# Fitting a helical minibinder to Peptidase E

The site on Peptidase E from Flavobacteriaceae posed a mixed chemical problem: a greasy helix led through an aromatic loop to a sheet where nonpolar side chains lay among charged ones. A binder had to cover the nonpolar surface without stranding those charges away from water. Nothing here was made or assayed, so all structures and binding effects are predictions.

Target sequence: MKKYIILLLILPLMSFGIYHKFYVSVTDVNYAEEDQAIQVISRYFIDDMEKLFKERYGINAALKTKKELKKIDFYIEKYLHDKFIISIDGEEVEWNFIGKEYDVDVMKCYLEIPKVKLKRIESIGIQSSVLFDIYPEQQNVVHITAGERKKSFMLIKQNDKAMLKL

Starting binder, with two helices and 80 residues: NEIKELLKKLGEEQFEEFQELLQLLRRILYVESQTDPEDEEIQEFIDESLKDAQADIRETLVKMKIIAILLKIVDEEENQ

The two are predicted to dock like this:
């Protein structure tokens, strides 16, 4: 076989990267009538969070492994308190970090605001800038459900606020 | 020879890209499983991401097949 034919077939193989990005999180915000509480489940990809902790705090979290940093929950809470804000009737409210668990390649974070009466509130607001500090293209999907009202939002760096009017 | 080593290097790079694309596909499918099918804006974003990832996976598979064929041809010429 002639060497030039092989070289011609090699040129298309020296591919020009199609840059593939999928930087997304998914958060469910639900009012639980039975518990009289706003309950939050946020889902972040482990690899994205590993990069975040490395770049922002200079630490190797080793999430979901036997070598996981023992105080990693402190850094998770610190970061989320800075980047994830819940508002009721336009006023920021404190939330409690309940814990985390892992689902394959996803880290689930559980938050709660107790003692909330649905009849007494007019809106639930979410501002999420989680992972915007390392991924400008990050999209934070937020689903807010309370009573019969439900709405979904795709939050980006230029528009990081969601609000469900009740 | 130099052509054979180039083909092996290209094959390794395509396999690494293929692995990254499979991880990308898994991430997209996870997000799909966590979203309401009736959310049209989010579903359109997911559908576009899936179509792009699938096309790229197809492309990497074709490239790996071509590399395998070319390696086989080069091996046969070395034995002559």
């Amino acid at each position: 076989m002639k060497k030039y034919i092989i070289l011609l077939l090699i040129l298309p193989l020296m591919s020009f990267g199609i840059y593939h990005k999928f930087y997304v999180s998914v958060t469910d915000v639900n009012y639980a009538e039975e518990d009289q509480a706003i309950q939050v489940i946020s889902r972040y990809f482990i690899d994205d969070m590993e990069k975040l902790f490395k770049e922002r705090y200079g630490i190797n979290a080793a999430l979901k492994t036997k070598k996981e940093l023992k105080k990693i929950d402190f850094y998770i809470e610190k970061y989320l308190h800075d980047k994830f804000i819940i508002s009721i009737d336009g006023e920021e409210v404190e939330w409690n970090f309940i814990g985390k668990e892992y689902d394959v390649d996803v880290m689930k974070c559980y938050l709660e605001i107790p003692k909330v009466k649905l009849k007494r509130i007019e809106s639930i607001g979410i501002q999420s800038s989680v992972l915007f500090d390392i991924y400008p293209e990050q999209q934070n999907v937020v689903h807010i459900t309370a009573g019969e009202r439900k709405k979904s939002f795709m939050l980006i760096k230029q528009n990081d606020k969601a609000m469900l009017k009740l | 020879n130099e052509i054979k080593e180039l083909l092996k290097k290209l094959g390794e790079e395509q396999f690494e890209e293929f692995q990254e694309l499979l991880q990308l596909l898994r991430r997209i499918l996870y997000v799909e499983s966590q979203t309401d099918p009736e959310d049209e804006e989010i579903q359109e974003f997911i559908d576009e991401s899936l179509k792009d990832a699938q096309a790229d996976i197809r492309e990497t598979l074709v490239k790996m097949k071509i590399i395998a064929i070319l390696l086989k041809i080069v091996d046969e010429e070395e034995n002559q």

At each step, a script made substitutions in the incumbent, the best binder so far. Because they came in groups, explanations of individual effects are inferences.

## Step 1

R27L, F45L and L70F ranked lower than the starting design, which remained the incumbent. In the binder's first helix, R27 had hydrogen-bonded to the backbone of target F22 and formed a salt bridge with target D48; leucine could do neither. In the second helix, binder F45 had spanned target F22, V24, Q139 and M154, whereas leucine reached only F22. These losses probably outweighed the new contact between binder F70 and target I10.

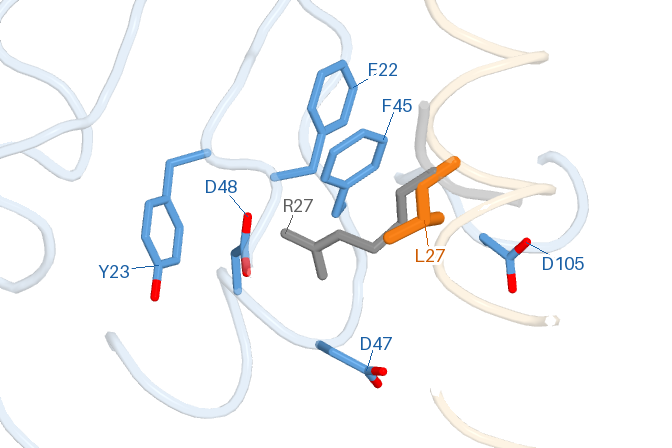
Binder R27L near target F22, F45, D47 and D48, with the old side chain gray, the new one orange and target residues blue. Here and below, any dashes link polar atoms that lie close in one sampled model; the text goes by what most predictions agree on, which may be fewer bonds.

## Step 2

E17R and R27K were predicted to boost binding, and both were carried forward. Binder E17 had made no steady contact, but arginine lay against target Y19, whose aromatic ring suits a flat, cationic group. Binder K27 gave up arginine's backbone hydrogen bond, packed against target F22 and F45, and paired with target D47 instead of D48. Either substitution could have supplied the gain.

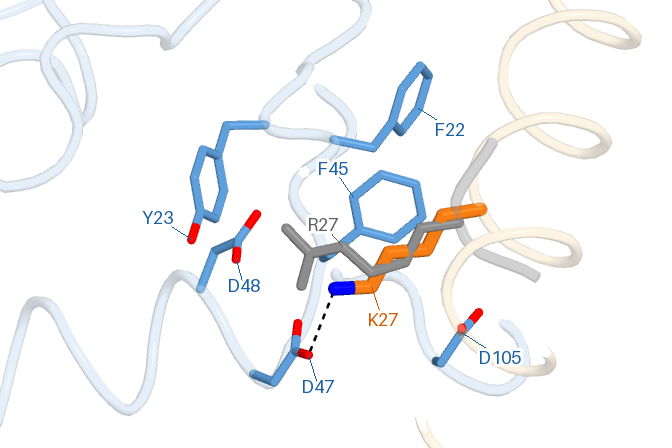
Binder R27K beside target F22, F45, D47 and D48.

## Step 3

With R17L, Q34E and D52E, computed binding went down sharply, and the variant was discarded. The binder shifted, and none of the new residues held a steady contact. Binder R17 had touched target Y19, and binder D52 target H20. Binder Q34, ending the first helix, had packed on target V26 and hydrogen-bonded to target R43 and, through backbone, H143. Glutamate might have paired with R43, but did not.

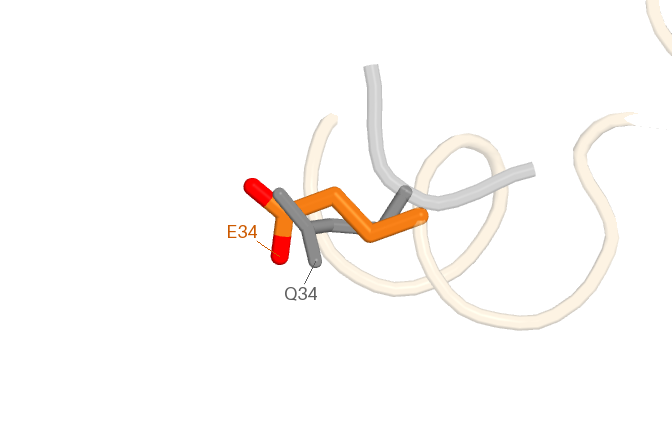
Binder Q34E, with the old binder laid onto the new pose and no target residue close enough to draw.

## Step 4

Q23K, Q34L and E77M were predicted to be neutral, so the incumbent stayed. Binder L34 lost the hydrogen bond to target R43 but kept glutamine's packing and the backbone bond to target H143, suggesting that the amide was dispensable here. Binder K23 only grazed target D47, while binder M77 settled against target K2 and I6.

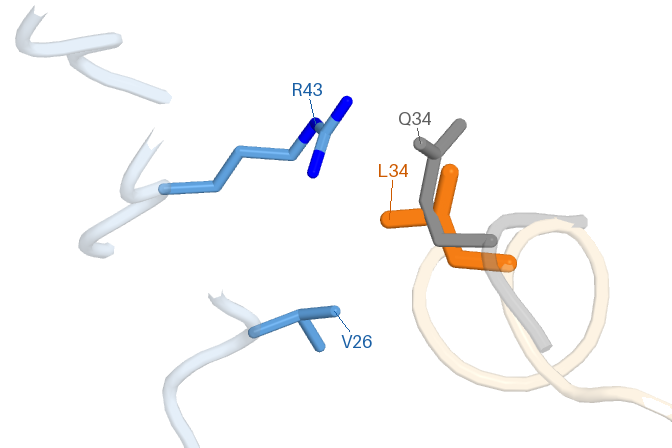
Binder Q34L beside target V26 and R43.

## Step 5

R26E, F45Q and I73V were predicted to diminish binding and were dropped. Binder R26 had formed a salt bridge with target D105; glutamate put like charges together instead. Binder Q45 merely brushed target Q139, abandoning the largely nonpolar patch that phenylalanine had covered, a plausible source of the loss. Shortening binder I73 removed only a faint contact with target I6.

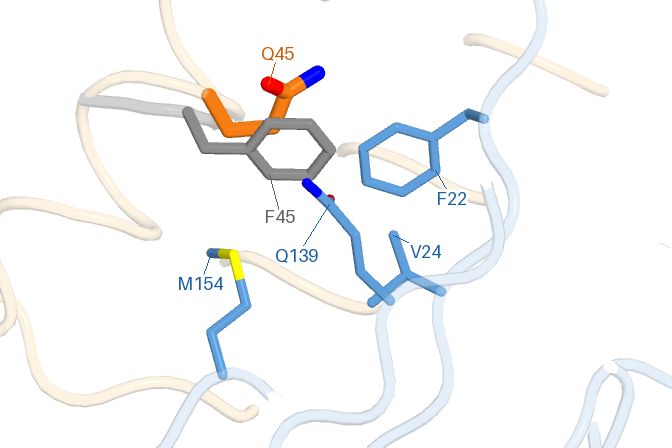
Binder F45Q near target F22, V24, Q139 and M154.

## Step 6

D52N and E77M left the ranking essentially unchanged and were not kept. Binder N52 rested on target H20 as aspartate had. Near the binder's C terminus, M77 packed against target K2 and I6, where glutamate had scarcely reached K2. Methionine suited that greasy helix chemically, but the extra packing brought no evident benefit.

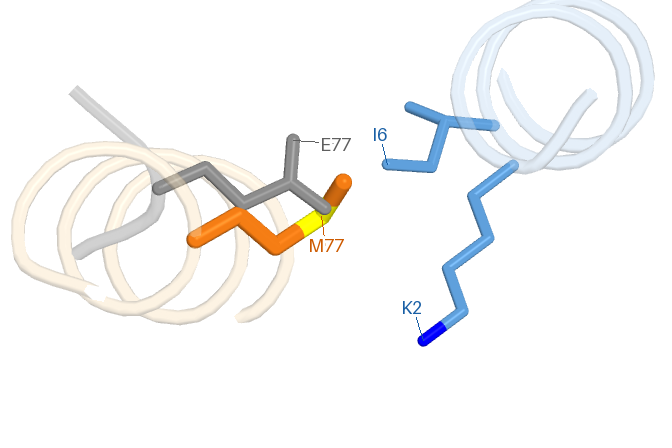
Binder E77M beside target K2 and I6.

## Step 7

L10H, R26L and F45Y were predicted to be harmful, leaving the incumbent in place. Binder H10 still touched target M14, though with a more polar side chain, and binder L26 could not pair with target D105. Binder Y45 kept most of phenylalanine's contacts but lost target V24, perhaps because its hydroxyl fitted poorly on a nonpolar surface.

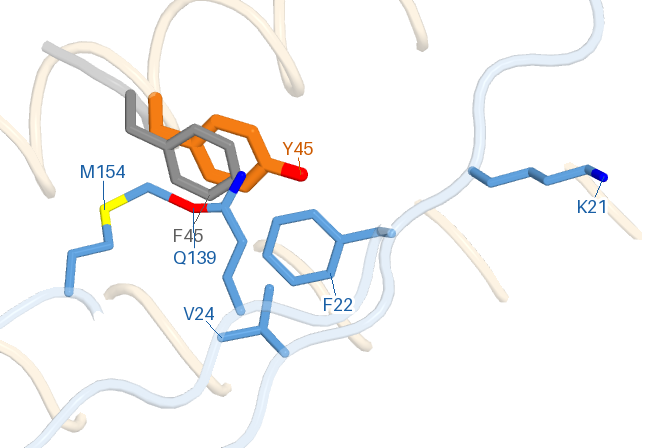
Binder F45Y near target F22, V24, Q139 and M154.

## Step 8

L6E, R17M and K27S ranked far lower and were set aside. Binder L6 had packed on target I10; glutamate lost that contact and brought a charge near the hydrophobic helix. Binder M17 still touched target Y19, and binder S27 target F22 and F45, but the salt bridge to target D47 was gone. Lost packing and lost positive charges may both have contributed.

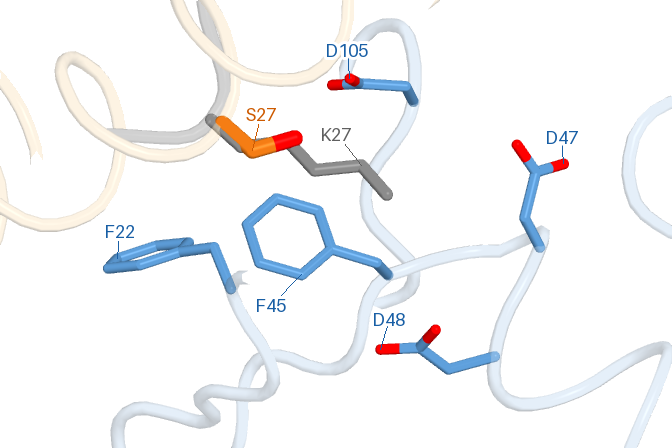
Binder K27S near target F22, F45 and D47.

## Step 9

V31G, T35W and L70Y were predicted to be strongly deleterious and were rejected. No reliable binding arrangement emerged, so only the old contacts offered clues. Binder V31 had nestled among target F22, V24, V26 and F45; glycine would leave a gap and tends to destabilize helices. Larger rings also replaced binder T35, in the loop near target H143, and binder L70, against target L9.

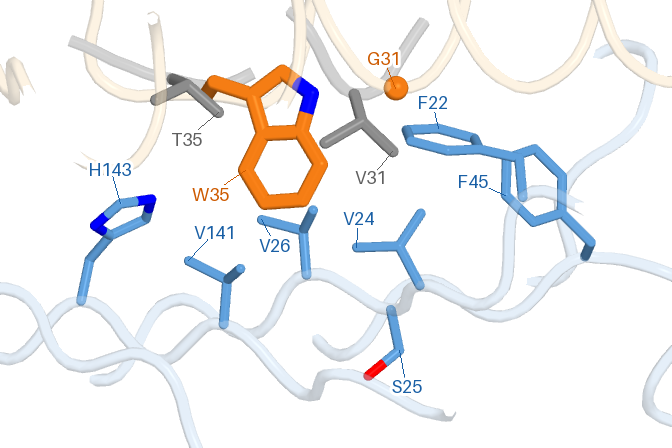
Binder V31G and T35W near target F22, V24, V26, F45 and H143.

## Step 10

I3V, R26E and K63E were predicted to be harmless but offered no gain, so the incumbent stood. Binder V3 touched the target helix only lightly, where isoleucine had packed on target K3 and L7. Binder E63 kept lysine's contact with target L13 and added F16. Binder E26 again faced target D105, which suggested that this repulsion alone did not explain step 5.

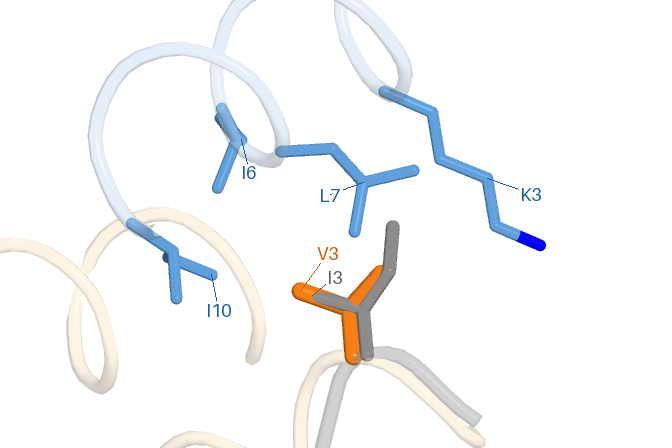
Binder I3V near target K3, I6, L7 and I10.

## Step 11

Computed binding held level with E40G and E77M, and neither was adopted. Binder position 40, at the start of the second helix, had no steady target contact as glutamate or glycine. Binder M77 once more reached target K2 and I6 without a net advantage.

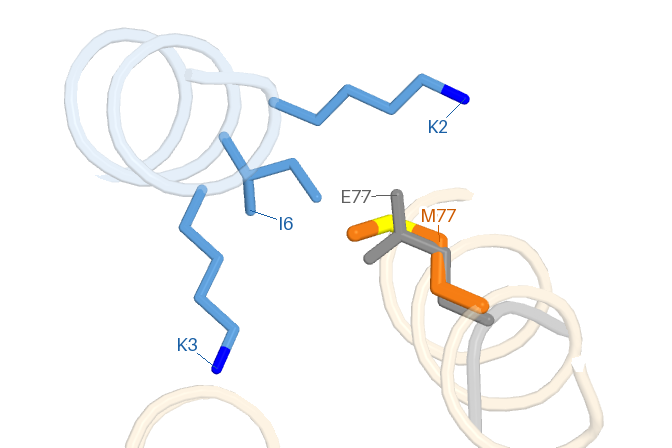
Binder E77M near target K2, K3 and I6.

## Step 12

L24I, D39E and D52N ranked higher, and together they gave the new incumbent. Binder L24 had touched target F22, whereas isoleucine packed on target Y19, which binder E20 and L21 now also engaged. In the binder's loop, the longer E39 kept the hydrogen bond to target S152 and added packing against it. Binder N52 stayed on target H20. Since D52N had been part of a neutral pair in step 6, the other substitutions seemed the likelier contributors.

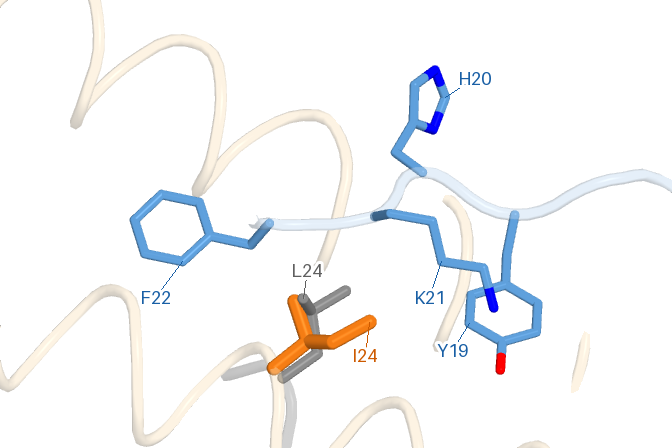
Binder L24I beside target Y19, H20, K21 and F22.

## Step 13

K9R and Q34L sent computed binding down steeply and were discarded. The variant could not be placed with confidence. Binder K9 had made no steady contact, and leucine had been tolerated in place of binder Q34 in step 4, so the contacts did not explain this result.

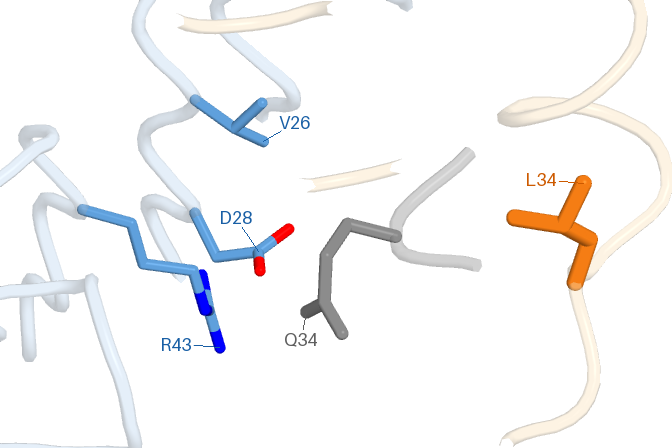
Binder Q34L near target V26, D28 and R43, with the variant laid onto the earlier design's pose.

## Step 14

Q34L and V62S were predicted to be neutral, and the incumbent was retained. Binder L34 again preserved packing on target V26 and R43 and the backbone bond to H143, while binder position 62 made no steady contact before or after. Leucine at 34 thus seemed insufficient by itself to account for step 13.

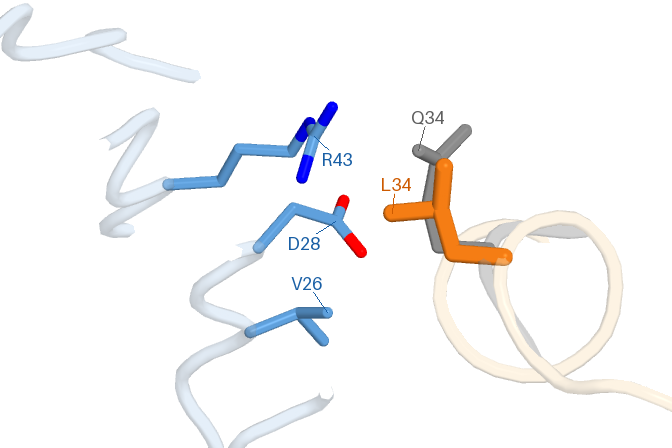
Binder Q34L beside target V26, D28 and R43.

## Step 15

R17L and D36A were predicted to diminish binding greatly and were not kept. No dependable complex was found. Binder R17 had packed on target Y19 and hydrogen-bonded to the backbone of target G17, while binder D36, in the loop, had formed a salt bridge with target K150. The nonpolar replacements could supply neither polar interaction.

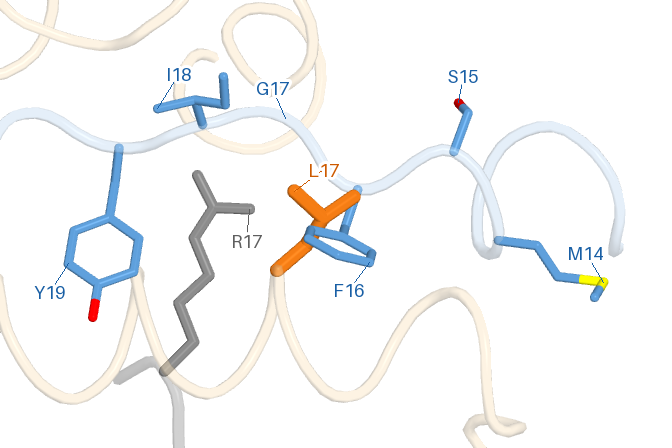
Binder R17L near target G17 and Y19, with the variant laid onto the earlier design's pose.

## What the predictions favored

The best design came from step 12. It carried E17R, L24I, R27K, D39E and D52N, ranked higher than the start, and had a confidently predicted interface.

Final sequence: NEIKELLKKLGEEQFERFQELLQILRKILYVESQTDPEEEEIQEFIDESLKNAQADIRETLVKMKIIAILLKIVDEEENQ

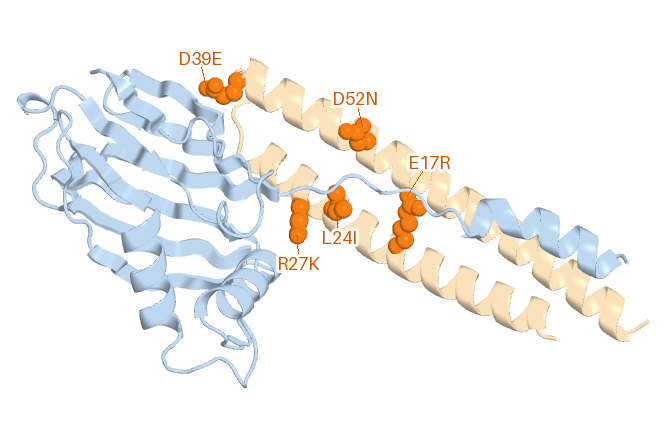
The final complex, with the target pale blue, the binder pale orange and side chains that differ from the start as orange spheres.

The predictions favored a nonpolar center, with binder V31 and F45 covering the surface around target F22 and V24. Binder L6, L7, L10, I66, I67 and L70 lined the target's hydrophobic helix, and binder R17, E20, L21 and I24 gathered around target Y19.

Around that packing, the favored design placed arginine at binder 17, lysine at 27 for target D47, aspartate at 36 for target K150 and glutamate at 39 for target S152. Binder 34 could hold glutamine or, in most variants, leucine, while charge reversal at 26 and extra packing at 77 could leave the ranking unchanged.

Although no substitution was tried alone, the predictions argued against replacing binder F45, removing the positive charge at 17 or 27, introducing glycine at 31 or alanine at 36, and placing glutamate at 6 or 34.